# Single swaps in a minibinder against a phage protein

The target was a phage protein.

Target sequence: MENIRQLPIMLNESGDLVIKRTDNEIIERLFALVQTQFATQNNMLEEVGQDVGKLGEAIGSFDTRLTEAQLANVASKLIRGQLQQERHEKAKFFVENTVQLTIETVEGTKSNLEQAVRELIKKDTTRVMRQITSYVKQQLGLESIDNIPNGLVPKHGQLLKELTWRKLDNYMEKGEL

Starting binder sequence: DLREIFRRLVERLRRSPGDPRRLVDEAMRTYEEVGREQGDPPTPLQVRLVRRFFEVVAAVVVS

Predicted structure:
């Protein structure tokens, strides 16, 4: 937009203002306008490239800050209660699948046997749950399960989903049961 | 089959309640043998859990 040459102005015999030009002068002005347009377009492309680069850096910085915030913030009491219930249900599943089928095959069982077995399953579920909690804590690198950060909640679920008797037993060199 | 092992344990406890520990030990050996024959031996933790289950059952049946 700069670099537009100002045209010479002269007065003719009638007193009118006229613009005096030659064909070469017109061609030079047109060439200068074209060069100005190319320079403007190049500057705009450089600005867009810089803006895209800044946006890329901002996105990267935001992702880093979000990850750090999620790892710094302890999961809420509600979420931790849900995770505890998930560990309990996994423990109950392990214990019940190991022993419960044998109860169903006994004919003439004393009336107290069912109650005794149910109480044992409850106690053994608590014992297995302690081991599951210890395992998950170790796998997540936590000193306390109550300090689980929000960012590790999905991994807690994945660890329970993938947990098997063999994995739990390998974690426990000597069982508590 | 754990159902058969459990049924036999209860039956033997009713007929001969004087040595429940021996009957539990025999049931446990059968449990471990069946697992080995099926190519899926029980883990040490499973063995302890099943033994404790059989011990509680024996205590109730003979009481």
């Amino acid at each position: 937009m700069e670099n537009i040459r100002q045209l010479p102005i002269m007065l003719n015999e009638s007193g009118d203002l006229v613009i005096k030009r030659t064909d070469n002068e017109i061609i030079e002005r047109l060439f200068a306008l074209v060069q100005t347009q190319f320079a403007t377009q190049n500057n705009m492309l450089e600005e867009v490239g810089q803006d895209v680069g800044k946006l890329g850096e901002a996105i990267g910085s935001f992702d880093t800050r979000l990850t750090e915030a999620q790892l710094a913030n302890v999961a809420s009491k509600l979420i931790r209660g849900q995770l505890q219930q998930e560990r309990h249900e996994k423990a109950k599943f392990f214990v019940e699948n190991t022993v419960q089928l044998t109860i169903e095959t006994v004919e003439g069982t004393k009336s107290n046997l069912e109650q005794a077995v149910r109480e044992l399953i409850k106690k053994d579920t608590t014992r297995v749950m302690r081991q599951i909690t210890s395992y998950v804590k170790q796998q997540l690198g936590l000193e306390s399960i109550d300090n689980i950060p929000n960012g590790l909640v999905p991994k807690h679920g994945q660890l329970l989903k993938e947990l098997t008797w063999r994995k739990l037993d390998n974690y426990m060199e000597k069982g508590e049961l | 089959d754990l159902r058969e092992i459990f049924r036999r344990l209860v039956e033997r406890l009713r007929r001969s309640p004087g040595d429940p520990r021996r009957l539990v030990d025999e049931a446990m050996r059968t449990y471990e043998e069946v697992g080995r024959e099926q190519g899926d031996p029980p883990t040490p933790l499973q063995v302890r859990l099943v033994r404790r289950f059989f011990e509680v059952v024996a205590a109730v049946v003979v009481s």

All structures and effects on binding described here were computed from models of the complex, not measured.

## Candidate 1: P44->H

With P44->H, the binder was predicted to hold the target more firmly. At the start of binder helix 3, proline had only rested against target D169. Histidine hydrogen-bonded to D169 through its backbone and also to target E173, although binder T43 lost its own bond to D169. Proline has no backbone NH, so gaining one beside an acidic residue plausibly helped. This candidate became the parent.

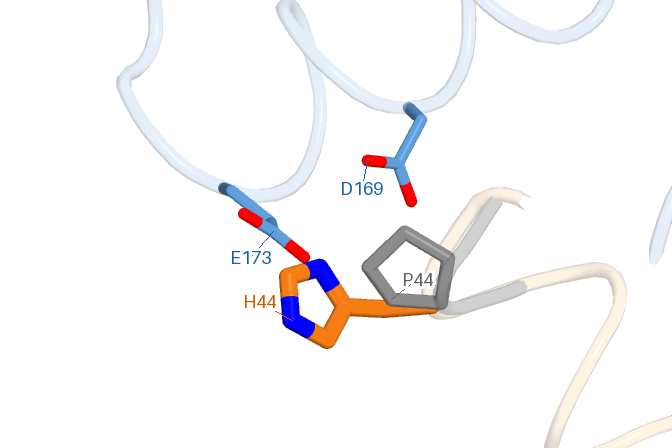
P44->H beside target D169 and E173, with the old side chain gray, the new one orange and target residues blue. In every panel, a dashed line is a polar contact in that particular model; the description keeps to bonds found in a majority of the models.

## Candidate 2: S63->Y

Against the parent, the S63->Y variant lost on predicted affinity. The binder's terminal serine had grazed target K110, whereas tyrosine found no stable partner. So small a change in contacts did not clearly explain the loss.

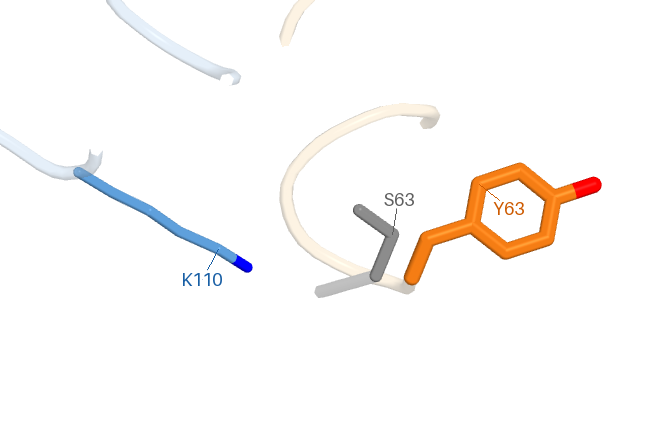
S63->Y near target K110.

## Candidate 3: L49->V

Compared with the parent, the L49->V variant was predicted to bind about equally well. Leucine, in binder helix 3, had reached target V95, T98, D124 and W165, while the shorter valine kept only T98. This largely nonpolar site apparently tolerated a smaller hydrophobic residue, but the parent kept leucine.

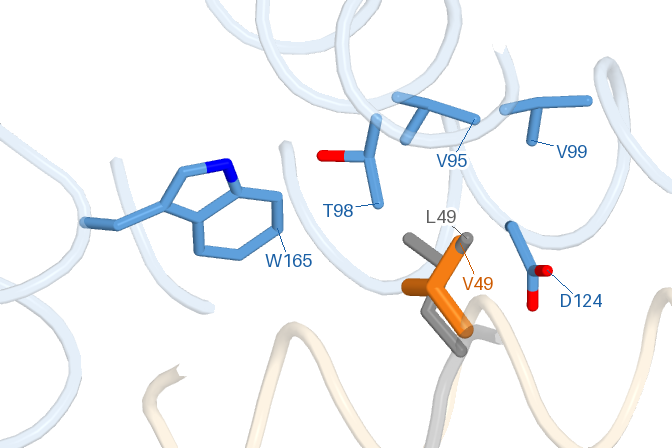
L49->V among target V95, T98, V99, D124 and W165.

## Candidate 4: L2->M

The L2->M variant's modelled engagement with the target likely remained steady. In binder helix 1, leucine had only brushed target T98. The flexible methionine lay against target V99 and Q100, but binder V56 lost contact with target A116. The added packing brought no net gain and was not retained.

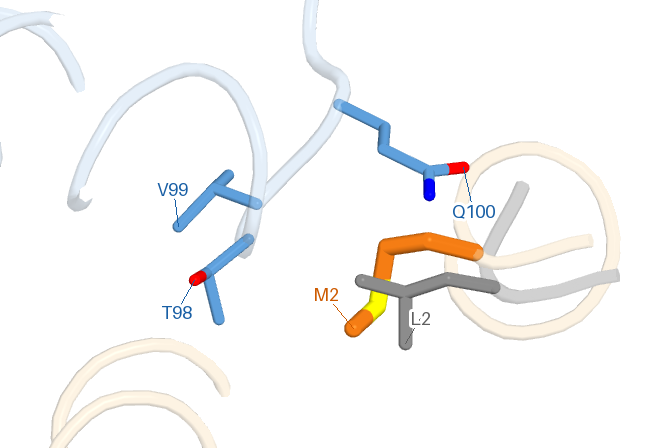
L2->M near target T98, V99 and Q100.

## Candidate 5: H44->S

Relative to the parent, H44->S seemed to leave predicted complex formation unaffected. Serine kept the backbone hydrogen bond to target D169 but gave up the bond to target E173. This suggested that the backbone bond mattered more than histidine's ring. Histidine stayed in the parent.

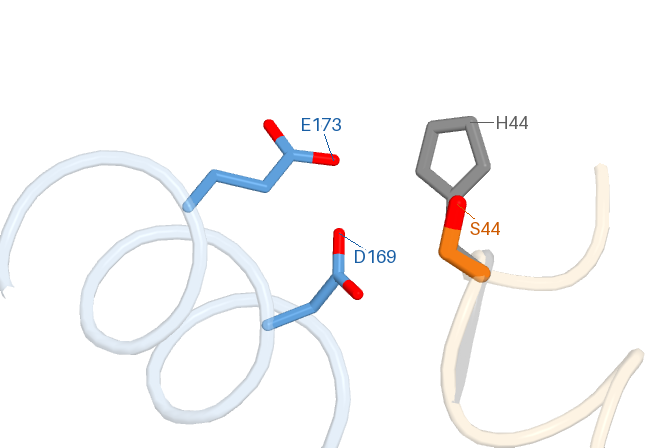
H44->S beside target D169 and E173.

## Candidate 6: R52->Y

With R52->Y introduced, the computed affinity for the target fell sharply. Arginine, in binder helix 3, had formed a salt bridge with target D124 and lain along target L120 and R127, despite sharing the latter's charge. The variant could not be placed on the target reliably, so its contacts were unknown. Losing the salt bridge or adding a rigid ring may have been responsible.

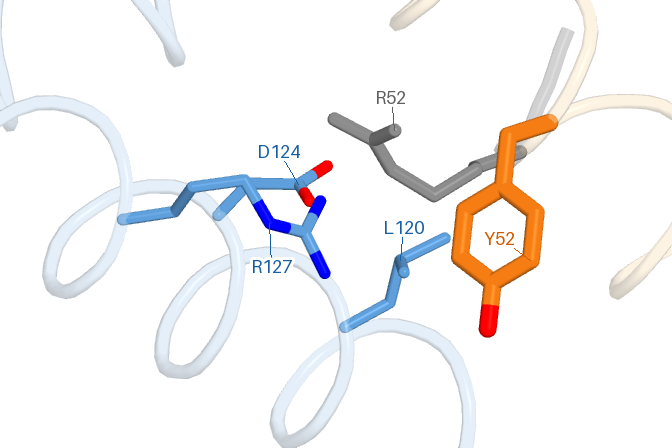
R52->Y near target L120, D124 and R127.

## Candidate 7: D40->Q

With D40->Q, the binder was expected to hold the target just as firmly. Aspartate, in the binder loop before helix 3, had formed a salt bridge with target R166. Neutral glutamine made no lasting contact, while binder F6 gained one with target T102. The salt bridge appeared dispensable, though the swap was not kept.

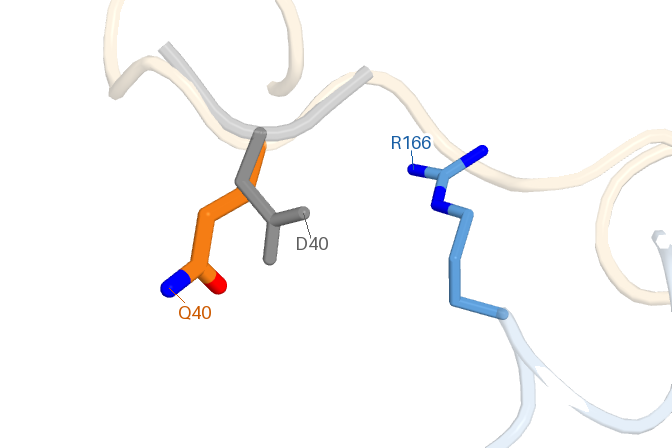
D40->Q near target R166.

## Candidate 8: F6->L

The F6->L variant tied with the parent on predicted affinity. The phenylalanine in binder helix 1 had rested on target T105 and V106, and the smaller leucine engaged neither consistently. That packing seemed to contribute little, and the parent was unchanged.

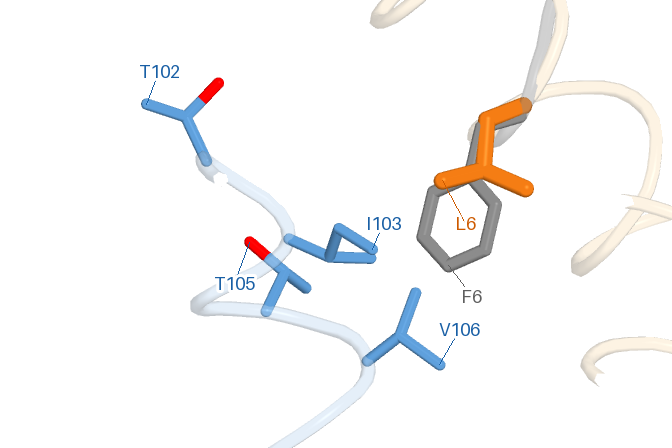
F6->L near target T102, I103, T105 and V106.

## Candidate 9: L45->G

The L45->G variant's modelled binding was judged equivalent to the parent's. Glycine gave up leucine's packing against target W165, L168 and D169 but preserved the backbone hydrogen bond to D169, and binder H44 gained packing against that aspartate. Here too, the backbone at the start of helix 3 seemed to matter more than the side chain. Leucine was retained.

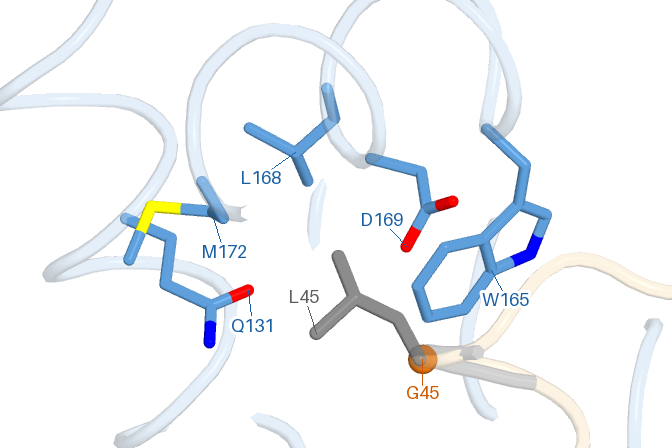
L45->G among target Q131, W165, L168, D169 and M172.

## Candidate 10: H44->L

The H44->L variant's predicted engagement with the target likely faded. Leucine made only glancing contact with target D169 and E173, and both of histidine's hydrogen bonds disappeared. Proline and leucine had each lacked the backbone bond to D169, whereas histidine and serine made it. A polar side chain probably sat more easily beside this acidic patch and let the backbone bond form.

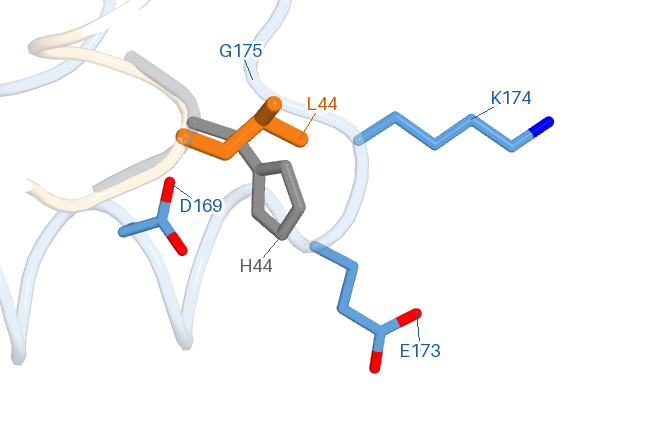
H44->L near target D169, E173, K174 and G175.

## Candidate 11: Q46->N

Relative to the parent, Q46->N seemed to disfavor complex formation in the model. Glutamine, early in binder helix 3, had lain against target W165. The shorter asparagine hydrogen-bonded to it instead, as did binder T43. However, T43 lost its packing on target W165 and R166, and binder P41 lost its backbone bond to R166. The new bonds apparently did not make up for the disturbed loop.

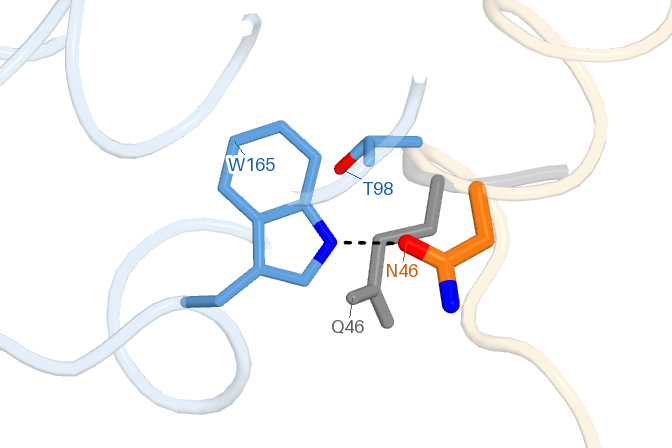
Q46->N near target T98 and W165.

## Candidate 12: L49->K

With L49->K introduced, the binder's predicted affinity dropped steeply. Leucine's contacts with target V95, T98, D124 and W165 gave way to no dependable bound arrangement. Burying a charge in this mostly nonpolar site was probably costly, even with the acidic D124 nearby.

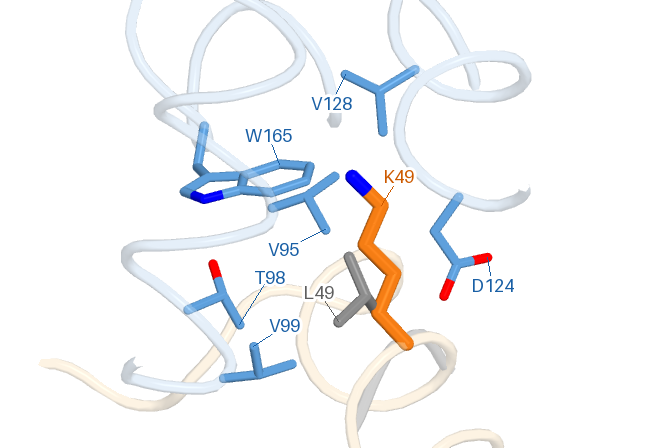
L49->K laid onto the parent's pose, among target V95, T98, V99, D124, V128 and W165.

## Candidate 13: T43->M

With T43->M, the binder was predicted to hold the target far less firmly. Like threonine, methionine at this loop position touched target W165, R166 and D169. Yet target R166 lost both its salt bridge with binder D40 and its bond to the backbone of binder P41. The longer side chain may have displaced the loop. The salt bridge alone was an unlikely cause, since D40->Q had removed it without apparent cost.

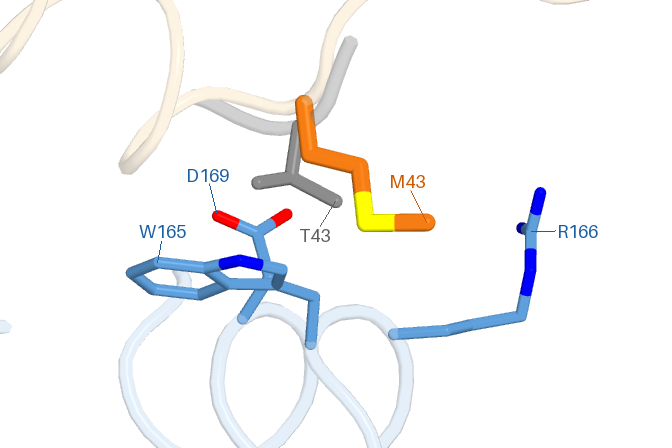
T43->M against target W165, R166 and D169.

## Candidate 14: F53->L

Against the parent, the F53->L variant won on predicted affinity. Phenylalanine, midway along binder helix 3, had contacted target V99, T102 and V117. Leucine kept all three and added target L120, which binder V56 no longer touched. A smaller, branched side chain may have fitted this hydrophobic site better than a flat ring. This candidate became the parent, carrying H44 and L53.

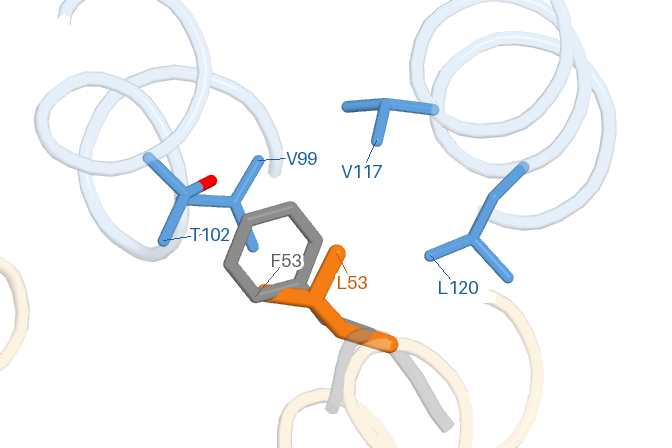
F53->L among target V99, T102, V117 and L120.

## Candidate 15: R8->D

The R8->D variant's computed binding was judged comparable to the new parent's. Neither residue at this position in binder helix 1 made sustained contact with the target, which probably explained why reversing the charge mattered little. The swap was not kept.

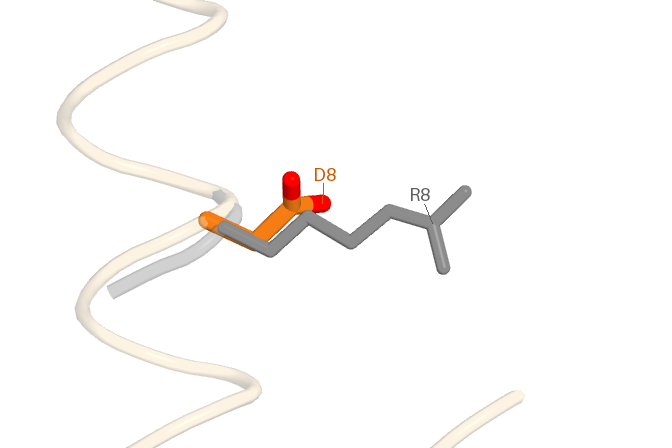
R8->D, with no target residue close enough to be drawn.

## Candidate 16: D40->Q

On the parent carrying L53, the D40->Q variant's predicted engagement likely remained steady. Glutamine again gave up the salt bridge with target R166 and made no contact in its place, supporting the view that this charge pair was optional. Aspartate was retained.

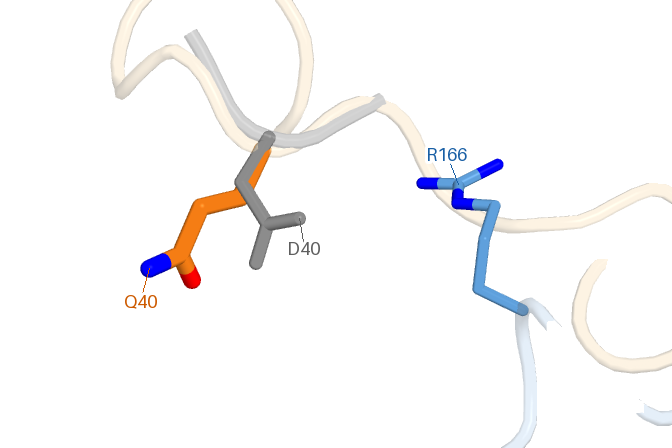
D40->Q near target R166.

## Candidate 17: L49->D

Relative to the parent, L49->D seemed to strongly disfavor predicted complex formation. Leucine had contacted target V95, T98, V99, D124 and W165. Aspartate lost this packing and formed a salt bridge with target R127, but sat close to the like-charged target D124. Binder R48 also came near R127, another pairing of like charges. Together with the valine and lysine results, this suggested that the site accepted hydrophobic residues but neither charge.

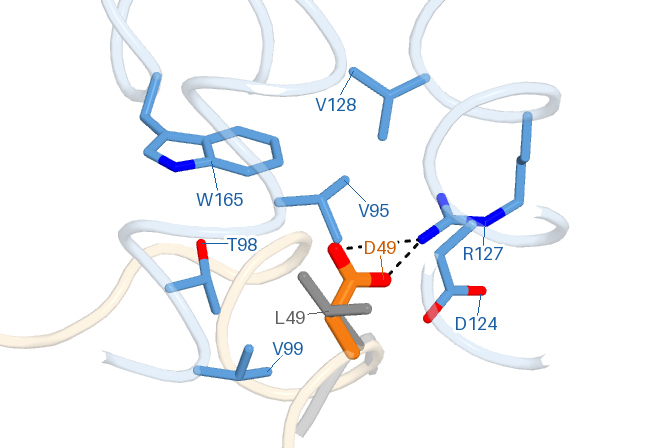
L49->D among target V95, T98, V99, D124, R127, V128 and W165.

## Final design

The best design combined P44->H + F53->L. It was predicted to bind far better than the starting design, and its interface was modelled with confidence. In this model, the side chain of binder H44 bonded to target D169 rather than E173, which paired with binder R48.

Final binder sequence: DLREIFRRLVERLRRSPGDPRRLVDEAMRTYEEVGREQGDPPTHLQVRLVRRLFEVVAAVVVS

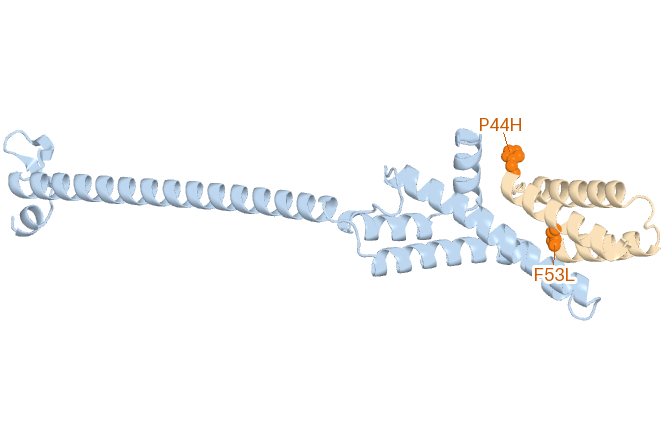
The whole final complex, with the target pale blue, the binder pale orange and the side chains that differ from the start as orange spheres.

## What the target wants from a binder

The predictions favored an interface carried by binder helix 3 and the loop before it. Position 49 needed a hydrophobic residue, leucine or valine, facing target V95, T98 and W165. Position 53 did better with leucine than phenylalanine against target V99, T102, V117 and L120. Arginine was preferred to tyrosine at position 52, where it paired with target D124. At the start of the helix, the models favored backbone hydrogen bonds to target D169, with polar histidine or serine at position 44. They also favored T43 and Q46, which packed against target W165 with the loop bonded to target R166.

Binder positions 2, 6, 8, 40 and 45 each tolerated the swap tried. The predictions argued against a charge at position 49, proline or leucine at 44, methionine at 43, asparagine at 46, and tyrosine at 52 or 63.